Minibinder candidates against the RNA polymerase subunit Rpo10

The target is Rpo10, a small subunit of the archaeal DNA-directed RNA polymerase; the sequence used here may be one domain of it. The starting design is an 87-residue helical minibinder. Structures and outcomes alike are computed, not measured: every effect reported here rests on how a structure prediction model scores the interface.

Target sequence: MIIPVRCFSCGRVIASDYVRFTEACTKIINETGREPRGEEKAKILDDLGVKRYCCRRMILSHKDLIDEVLPY

Starting design: EDPYERYAEVFAGVPASPEERREIREMARSPENKEMREVARFHIRVLKKMSDEKAERWFRNIMEQSGVPASPEDVREFLEMVEEFRQ

Predicted complex (target, then binder):
């Protein structure tokens, strides 16, 4: 699986934050049977300490686009 | 010219400053940034296959969830970029 190591805009290392984000999303799916809501995703990012908008966008967008490819 | 730089500018904020553009280009040239270019290429491949309606909805959702909602101008610029990817 392709994992974003650094943010496009600031160069911050985000690989571990991305992995933890996807794990938290999977936990919500397992517990509720649905995809996380935008508010839930924002809270996960807040809890991880991902504050910069560029980093948040990178993590959110990558997870979302991976999901677009994997449904098969 | 380089789709990576175009796409990365969207994430830096629209519009990206000249200084931000230079930093993105410098990062793109380093060996460790090869993976970032491949990530961008993956994003572009998926986005260019979306309809304009789906791409707009996706972009607005990402911006809103990040904490800064997209303006109509931001959306227009994004969709123009996606159309360029399809060429």
């Amino acid at each position: 699986m392709i994992i974003p190591v650094r943010c496009f805009s600031c160069g911050r290392v985000i690989a571990s934050d991305y992995v933890r984000f996807t794990e938290a999303c999977t936990k919500i799916i397992n517990e509720t049977g649905r995809e996380p809501r935008g508010e839930e995703k924002a809270k996960i990012l807040d809890d991880l300490g991902v504050k910069r908008y560029c980093c948040r966008r990178m993590i959110l967008s990558h997870k979302d686009l991976i999901d677009e490819v994997l449904p098969y | 010219e380089d789709p990576y730089e175009r796409y990365a500018e969207v994430f830096a904020g629209v519009p990206a400053s000249p200084e931000e553009r230079r930093e993105i280009r410098e990062m793109a040239r380093s060996p460790e940034n090869k993976e970032m270019r491949e990530v961008a290429r993956f994003h572009i491949r998926v986005l260019k296959k979306m309809s304009d309606e789906k791409a707009e909805r996706w972009f607005r959702n990402i911006m809103e969830q990040s904490g800064v909602p997209a303006s109509p101008e931001d959306v227009r610029e994004f969709l123009e970029m996606v159309e360029e990817f399809r060429q």

The starting design sits on two parts of the target: the loop from Ile2 to Gly11, and the helical stretch from Tyr53 to Val69. Binder residues Tyr4, Tyr7 and Ala8 on helix 1, and Met36, Val39 and Ala40 on helix 3, gather around the target's Phe8. Phe11 on helix 1 lies against the target's Arg57, Met58 and Ser61. On helix 3, Phe42 covers the target's His62, Leu65, Ile66 and Val69, while His43 hydrogen-bonds to His62. On helix 4, Lys54 forms a salt bridge with the target's Glu68, and Trp58 hydrogen-bonds to Asp64. This design is the first baseline.

The first candidate is M27S + A40M. In the baseline, Met27 on helix 2 rests on the target's Ser9, Cys10 and Gly11, and Ala40 on helix 3 touches Phe8. The pair is predicted to be harmless, with no real change, so the baseline stays as it is. Ser27 now only grazes the target's Phe8, Met40 keeps its contact there, and the binder's Tyr4 loses its own. A small polar side chain gives up contact at 27, which the larger Met40 may offset, but the pair cannot be separated here.

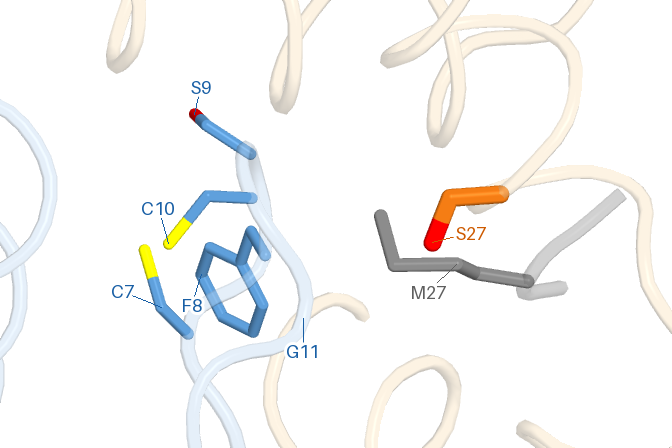
M27S, with the old side chain in gray, the new one in orange and the target's Cys7, Phe8, Ser9, Cys10 and Gly11 in blue. Each close-up shows one of several predicted models, with close polar atoms joined by dashes; the text follows the consensus of the predictions, so the two can differ.

Next comes P15G + A16F + M63N. Pro15 and Ala16, in the loop after helix 1, have no steady contact with the target; Met63 on helix 4 lies against the target's Arg57. This candidate outperforms the baseline in silico, and all three substitutions are carried forward. The backbone of Gly15 hydrogen-bonds to the target's Tyr53, Phe16 packs against Ser9, Tyr53 and Cys54, and Asn63 hydrogen-bonds to Arg57. A large aromatic side chain where alanine reached nothing probably helps, though the three share the credit.

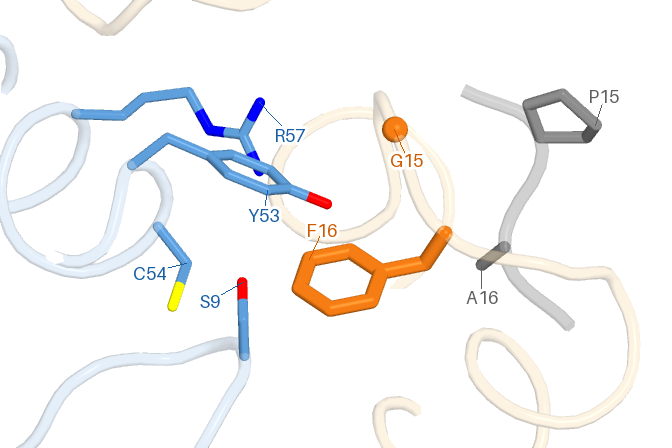
P15G and A16F beside the target's Ser9, Tyr53, Cys54 and Arg57.

F11E + H43L + Q65Y changes three helices at once. Phe11 now packs on the target's Arg57 and Ser61. His43 packs on Met58, His62 and Leu65 and hydrogen-bonds to His62. Gln65 on helix 4 lightly touches Gly38, Lys41 and Leu60. The combination is predicted to be very harmful, and the baseline stands. Glu11 keeps Arg57 but loses Ser61, Leu43 loses the hydrogen bond to His62, and Tyr65 shifts to Gly38 and Glu39. The binder's Trp58 also loses its hydrogen bond to the target's Asp64. Swapping an aromatic ring for a charge at 11 is a likely part of the damage, but no single substitution can be blamed.

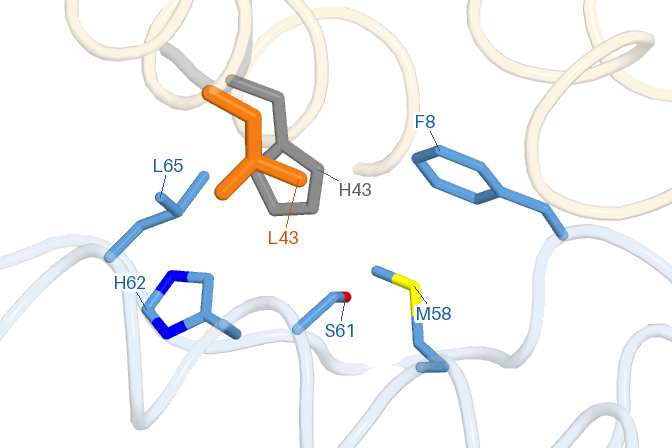
H43L beside the target's Phe8, Met58, Ser61, His62 and Leu65.

Q65E is tried alone. The baseline Gln65 has the same light contacts with the target's Gly38, Lys41 and Leu60. In silico the candidate performs about as well as the baseline, which is kept. Glu65 forms a salt bridge with the target's Lys41. The opposite charges suit each other, yet the contacts do not show why the new pairing brings no predicted gain.

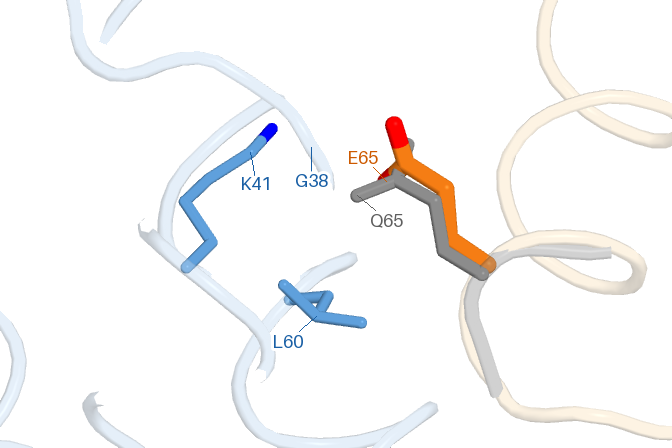
Q65E beside the target's Gly38, Lys41 and Leu60.

A40M + Q65E joins two substitutions already seen in other settings. Ala40 touches the target's Phe8, and Gln65 makes its light contacts around Lys41. Together they outperform the baseline in silico, and both are carried forward. Met40 still packs on Phe8 and Glu65 again pairs with Lys41, while His43 lets go of the target's Met58 and Ser66 of Tyr53. Since Q65E alone changes little, the difference seems to come from adding Met40, whose longer nonpolar side chain suits the aromatic Phe8.

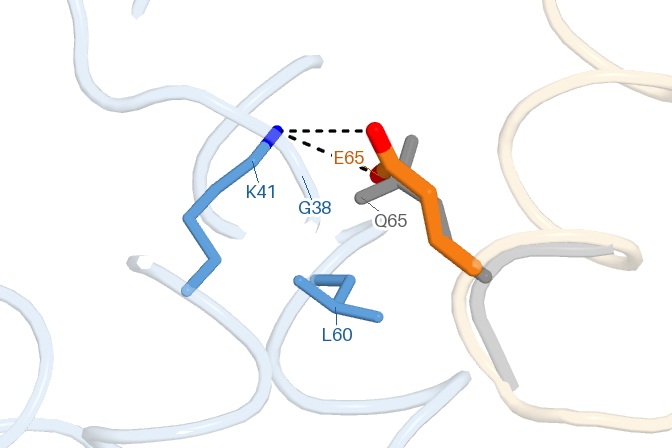
Q65E, as part of A40M + Q65E, beside the target's Gly38, Lys41 and Leu60.

M50L falls in the loop between helices 3 and 4, where Met50 just grazes the target's Leu65. The substitution is predicted to be harmful, and the baseline keeps Met50. Leu50 packs on the target's Glu68 instead. One nonpolar side chain replaces another and contact does not shrink, so the contacts leave this result unexplained.

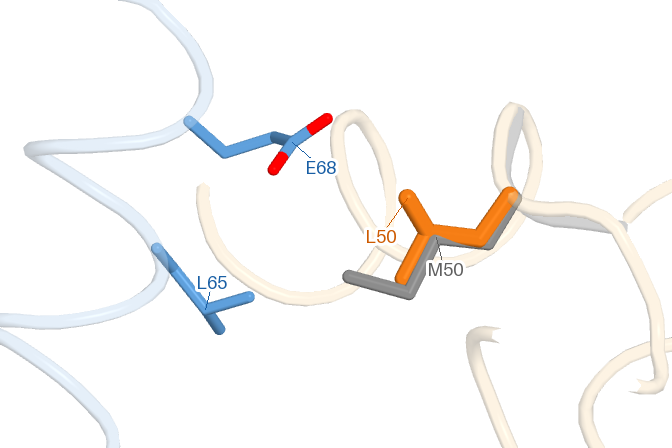
M50L beside the target's Leu65 and Glu68.

F11L + S66D + V68L alters helix 1 and the end of helix 4. Phe11 packs on the target's Phe8, Arg57 and Ser61, Ser66 on Arg57, and Val68, in the closing loop, on Tyr53. The candidate underperforms by a wide margin in silico, and none of it is kept. Leu11 retains only a backbone hydrogen bond to Arg57. Asp66 gains a salt bridge with the target's Arg56, and Leu68 stays on Tyr53. Nearby, Ala12 loses Phe8 and Ser9, and Phe16 loses Ser9. The missing aromatic ring at 11 is a plausible cause, though the three are not tested apart.

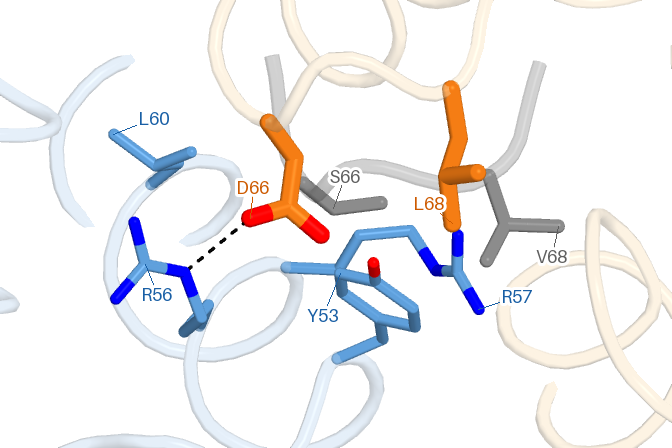
S66D and V68L beside the target's Tyr53, Arg56, Arg57 and Leu60.

Y7R + I62Q puts polar side chains in two nonpolar settings. Tyr7 packs on the target's Phe8; Ile62 on helix 4 packs on Arg57, Leu60 and Ser61. The pair is predicted to be very harmful, so the baseline is unchanged. Arg7 hardly meets Phe8. Gln62 hydrogen-bonds to the backbone of Ser61 and to Asp64, but Trp58 loses its own hydrogen bond to Asp64. The likely cost is nonpolar and aromatic contact traded for polar groups, with the two shares unknown.

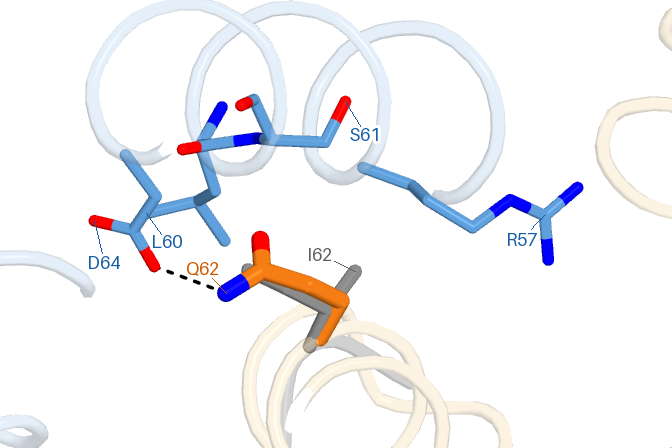
I62Q beside the target's Arg57, Leu60, Ser61 and Asp64.

I24T + F42H + K54M spans helices 2, 3 and 4. Ile24 packs on the target's Ser9. Phe42 packs on Ile2, His62, Leu65, Ile66 and Val69. Lys54 holds its salt bridge with Glu68. In silico this candidate falls far below the baseline, which remains in place. Thr24 stays on Ser9 and hydrogen-bonds to its backbone. His42 hydrogen-bonds to the backbone of Leu65 and Ile66 but packs only on Ile66, and Met54 reaches nothing. Lost nonpolar contact at 42 and a lost charge pair at 54 could both contribute.

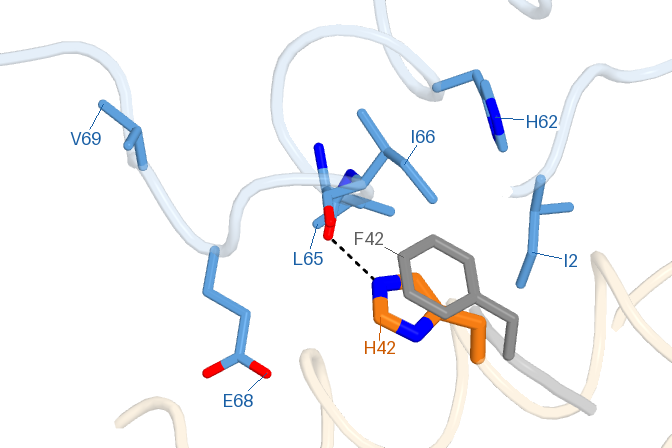
F42H beside the target's Ile2, His62, Leu65, Ile66, Glu68 and Val69.

M40F is a single substitution on helix 3, where Met40 packs on the target's Phe8. It is predicted to be very harmful, and Met40 stays. Phe40 still packs on Phe8, while the neighboring Val39 loses the target's Pro4. These contacts explain little of so large a drop; the bulk of the ring may fit poorly here.

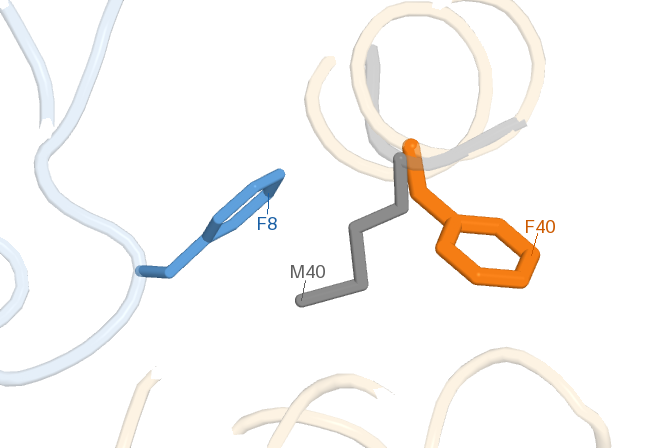
M40F beside the target's Phe8.

H43F + S66A removes two polar side chains. His43 packs on the target's Phe8, His62 and Leu65 and hydrogen-bonds to His62; Ser66 packs on Arg57. The pair underperforms heavily in silico and is dropped. Phe43 touches more of the target than His43 does, adding Met58 and Ser61, but has no hydrogen bond to His62. Ala66 packs on Arg56 and Arg57. The lost hydrogen bond may matter more than the added packing, although S66A could share the blame.

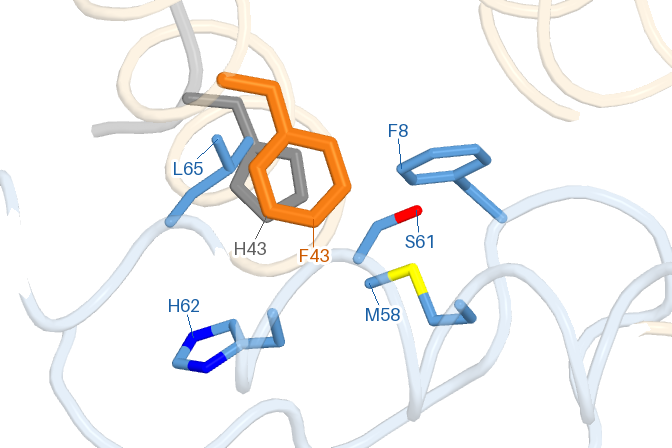
H43F beside the target's Phe8, Met58, Ser61, His62 and Leu65.

M27L returns to helix 2, where Met27 packs on the target's Ser9, Cys10 and Gly11. The substitution is predicted to be helpful, and Leu27 joins the baseline. Leu27 touches the stretch from Cys7 to Gly11 only lightly, and Ala12 loses its packing on Ser9. The side chain remains nonpolar, but the contacts do not account for the gain.

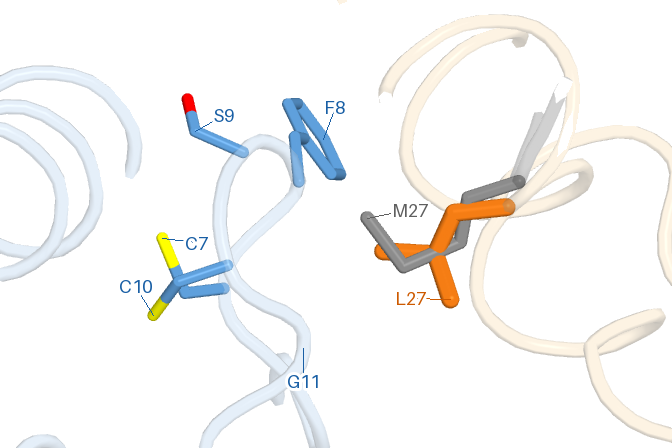
M27L beside the target's Cys7, Phe8, Ser9, Cys10 and Gly11.

F11W swaps one aromatic side chain for a larger one. Phe11 packs on the target's Arg57 and Ser61. The candidate underperforms the baseline in silico, so Phe11 is retained. Trp11 packs on those two residues plus Phe8 and Met58, while the binder's Leu47 loses Leu65. More contact accompanies a worse prediction, so the extra size may come at a cost the contacts do not show.

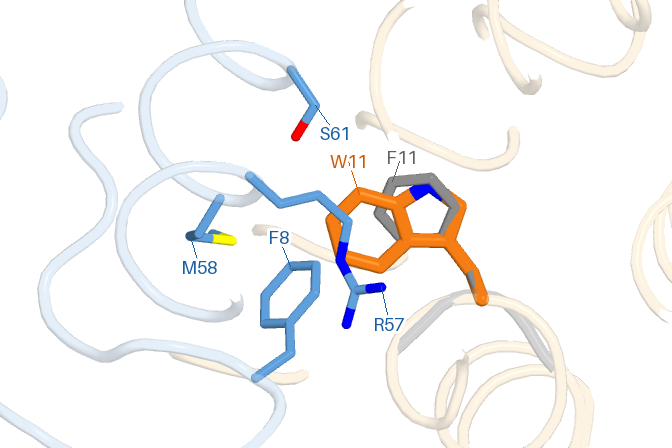
F11W beside the target's Phe8, Arg57, Met58 and Ser61.

Y7F + H43K + K54L combines changes on helices 1, 3 and 4. Tyr7 packs on the target's Phe8, His43 packs on Phe8, His62 and Leu65 and hydrogen-bonds to His62, and Lys54 pairs with Glu68. The set is predicted to be very harmful and is not adopted. Phe7 keeps Phe8. Lys43 hydrogen-bonds to the target's Ser61 instead of His62, and Leu54 makes no steady contact. The lost charge pair at 54 is one likely cost, with the change at 43 perhaps another.

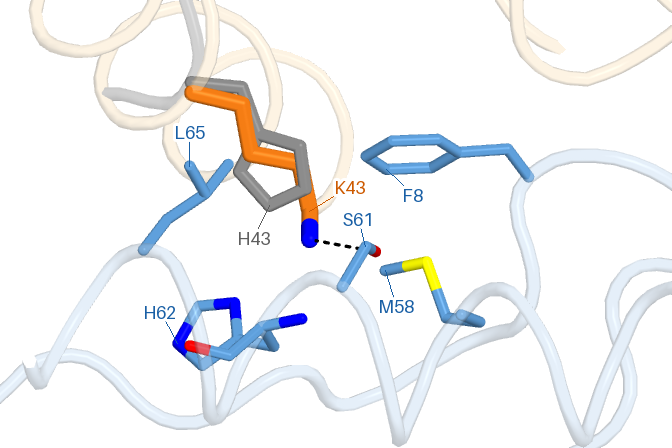
H43K beside the target's Phe8, Met58, Ser61, His62 and Leu65.

G67D lies in the loop after helix 4, where Gly67 brushes the target's Tyr53. It is predicted to be harmless, neither better nor worse to any clear degree, and the baseline keeps Gly67. Asp67 has no steady contact with the target. Position 67 contributes little before or after, which fits the flat result.

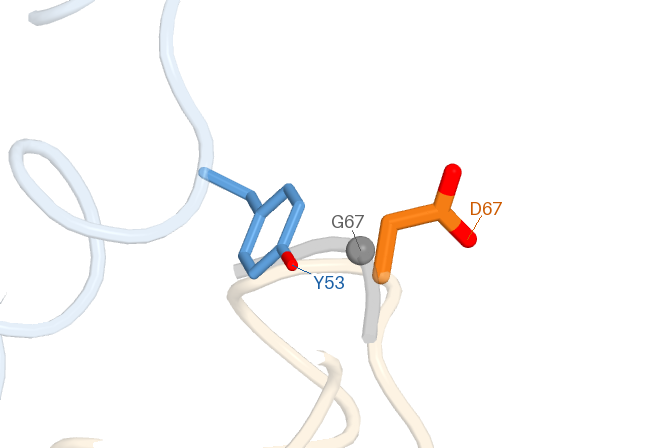
G67D beside the target's Tyr53.

F16H + E65H places histidine at two sites. Phe16 packs on the target's Ser9 and Cys54, and Glu65 forms the salt bridge with Lys41. The pair is predicted to be very harmful, and the baseline holds. His16 only skims Ser9, Cys54 and Arg57, while His65 packs on Gly38 without the salt bridge. Lost aromatic packing and a lost charge pair both fit the drop, but their shares are unknown.

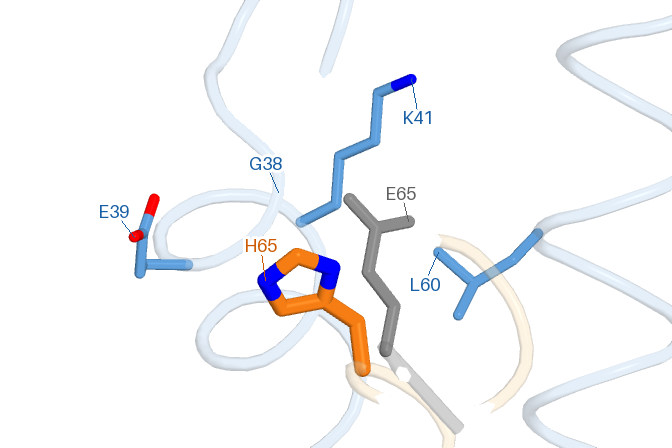
E65H beside the target's Gly38, Glu39, Lys41 and Leu60.

The best design overall is therefore the start plus P15G + A16F + M27L + A40M + M63N + Q65E. It outperforms the starting design by a wide margin in silico, and its interface is predicted with confidence. Whether it binds in reality is unknown.

Final design: EDPYERYAEVFAGVGFSPEERREIRELARSPENKEMREVMRFHIRVLKKMSDEKAERWFRNINEESGVPASPEDVREFLEMVEEFRQ

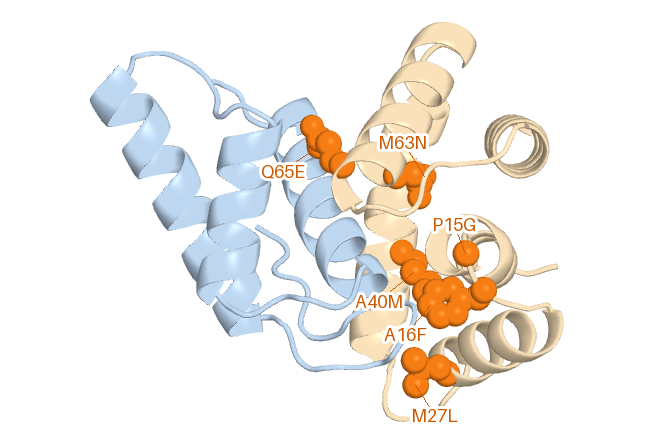
The whole final complex, with the target in pale blue, the binder in pale orange and the side chains that differ from the start as orange spheres.

What this target wants, as far as the predictions go, is a mostly nonpolar surface with a few well-placed polar partners. Around the target's Phe8, they favor methionine at binder position 40, over alanine when Glu65 is present and clearly over phenylalanine. At 11 they favor phenylalanine: tryptophan alone is worse, and glutamate and leucine appear only in candidates that do badly. Leucine is preferred to methionine at 27, and methionine to leucine at 50, both for reasons the contacts do not reveal. Phenylalanine at 16 belongs to a helpful set, and histidine there to a harmful one.

Along the target's final helix, the safer choices are phenylalanine at 42, facing Leu65 and Ile66, and histidine at 43, hydrogen-bonded to His62. Leucine, phenylalanine and lysine at 43 all occur in strongly harmful combinations, none tested alone. Lysine at 54 faces the target's Glu68, and both candidates that replace it with a nonpolar residue do badly, again alongside other changes. Glutamate at 65 suits the target's Lys41 but adds little by itself.

The main things to avoid are polar replacements in the nonpolar contacts at 7, 42 and 62, and the loss of charged partners, though these warnings come from combined substitutions. Nor is more contact a reliable guide: Trp11 and Phe43 both touch more of the target, yet their candidates are predicted to be worse.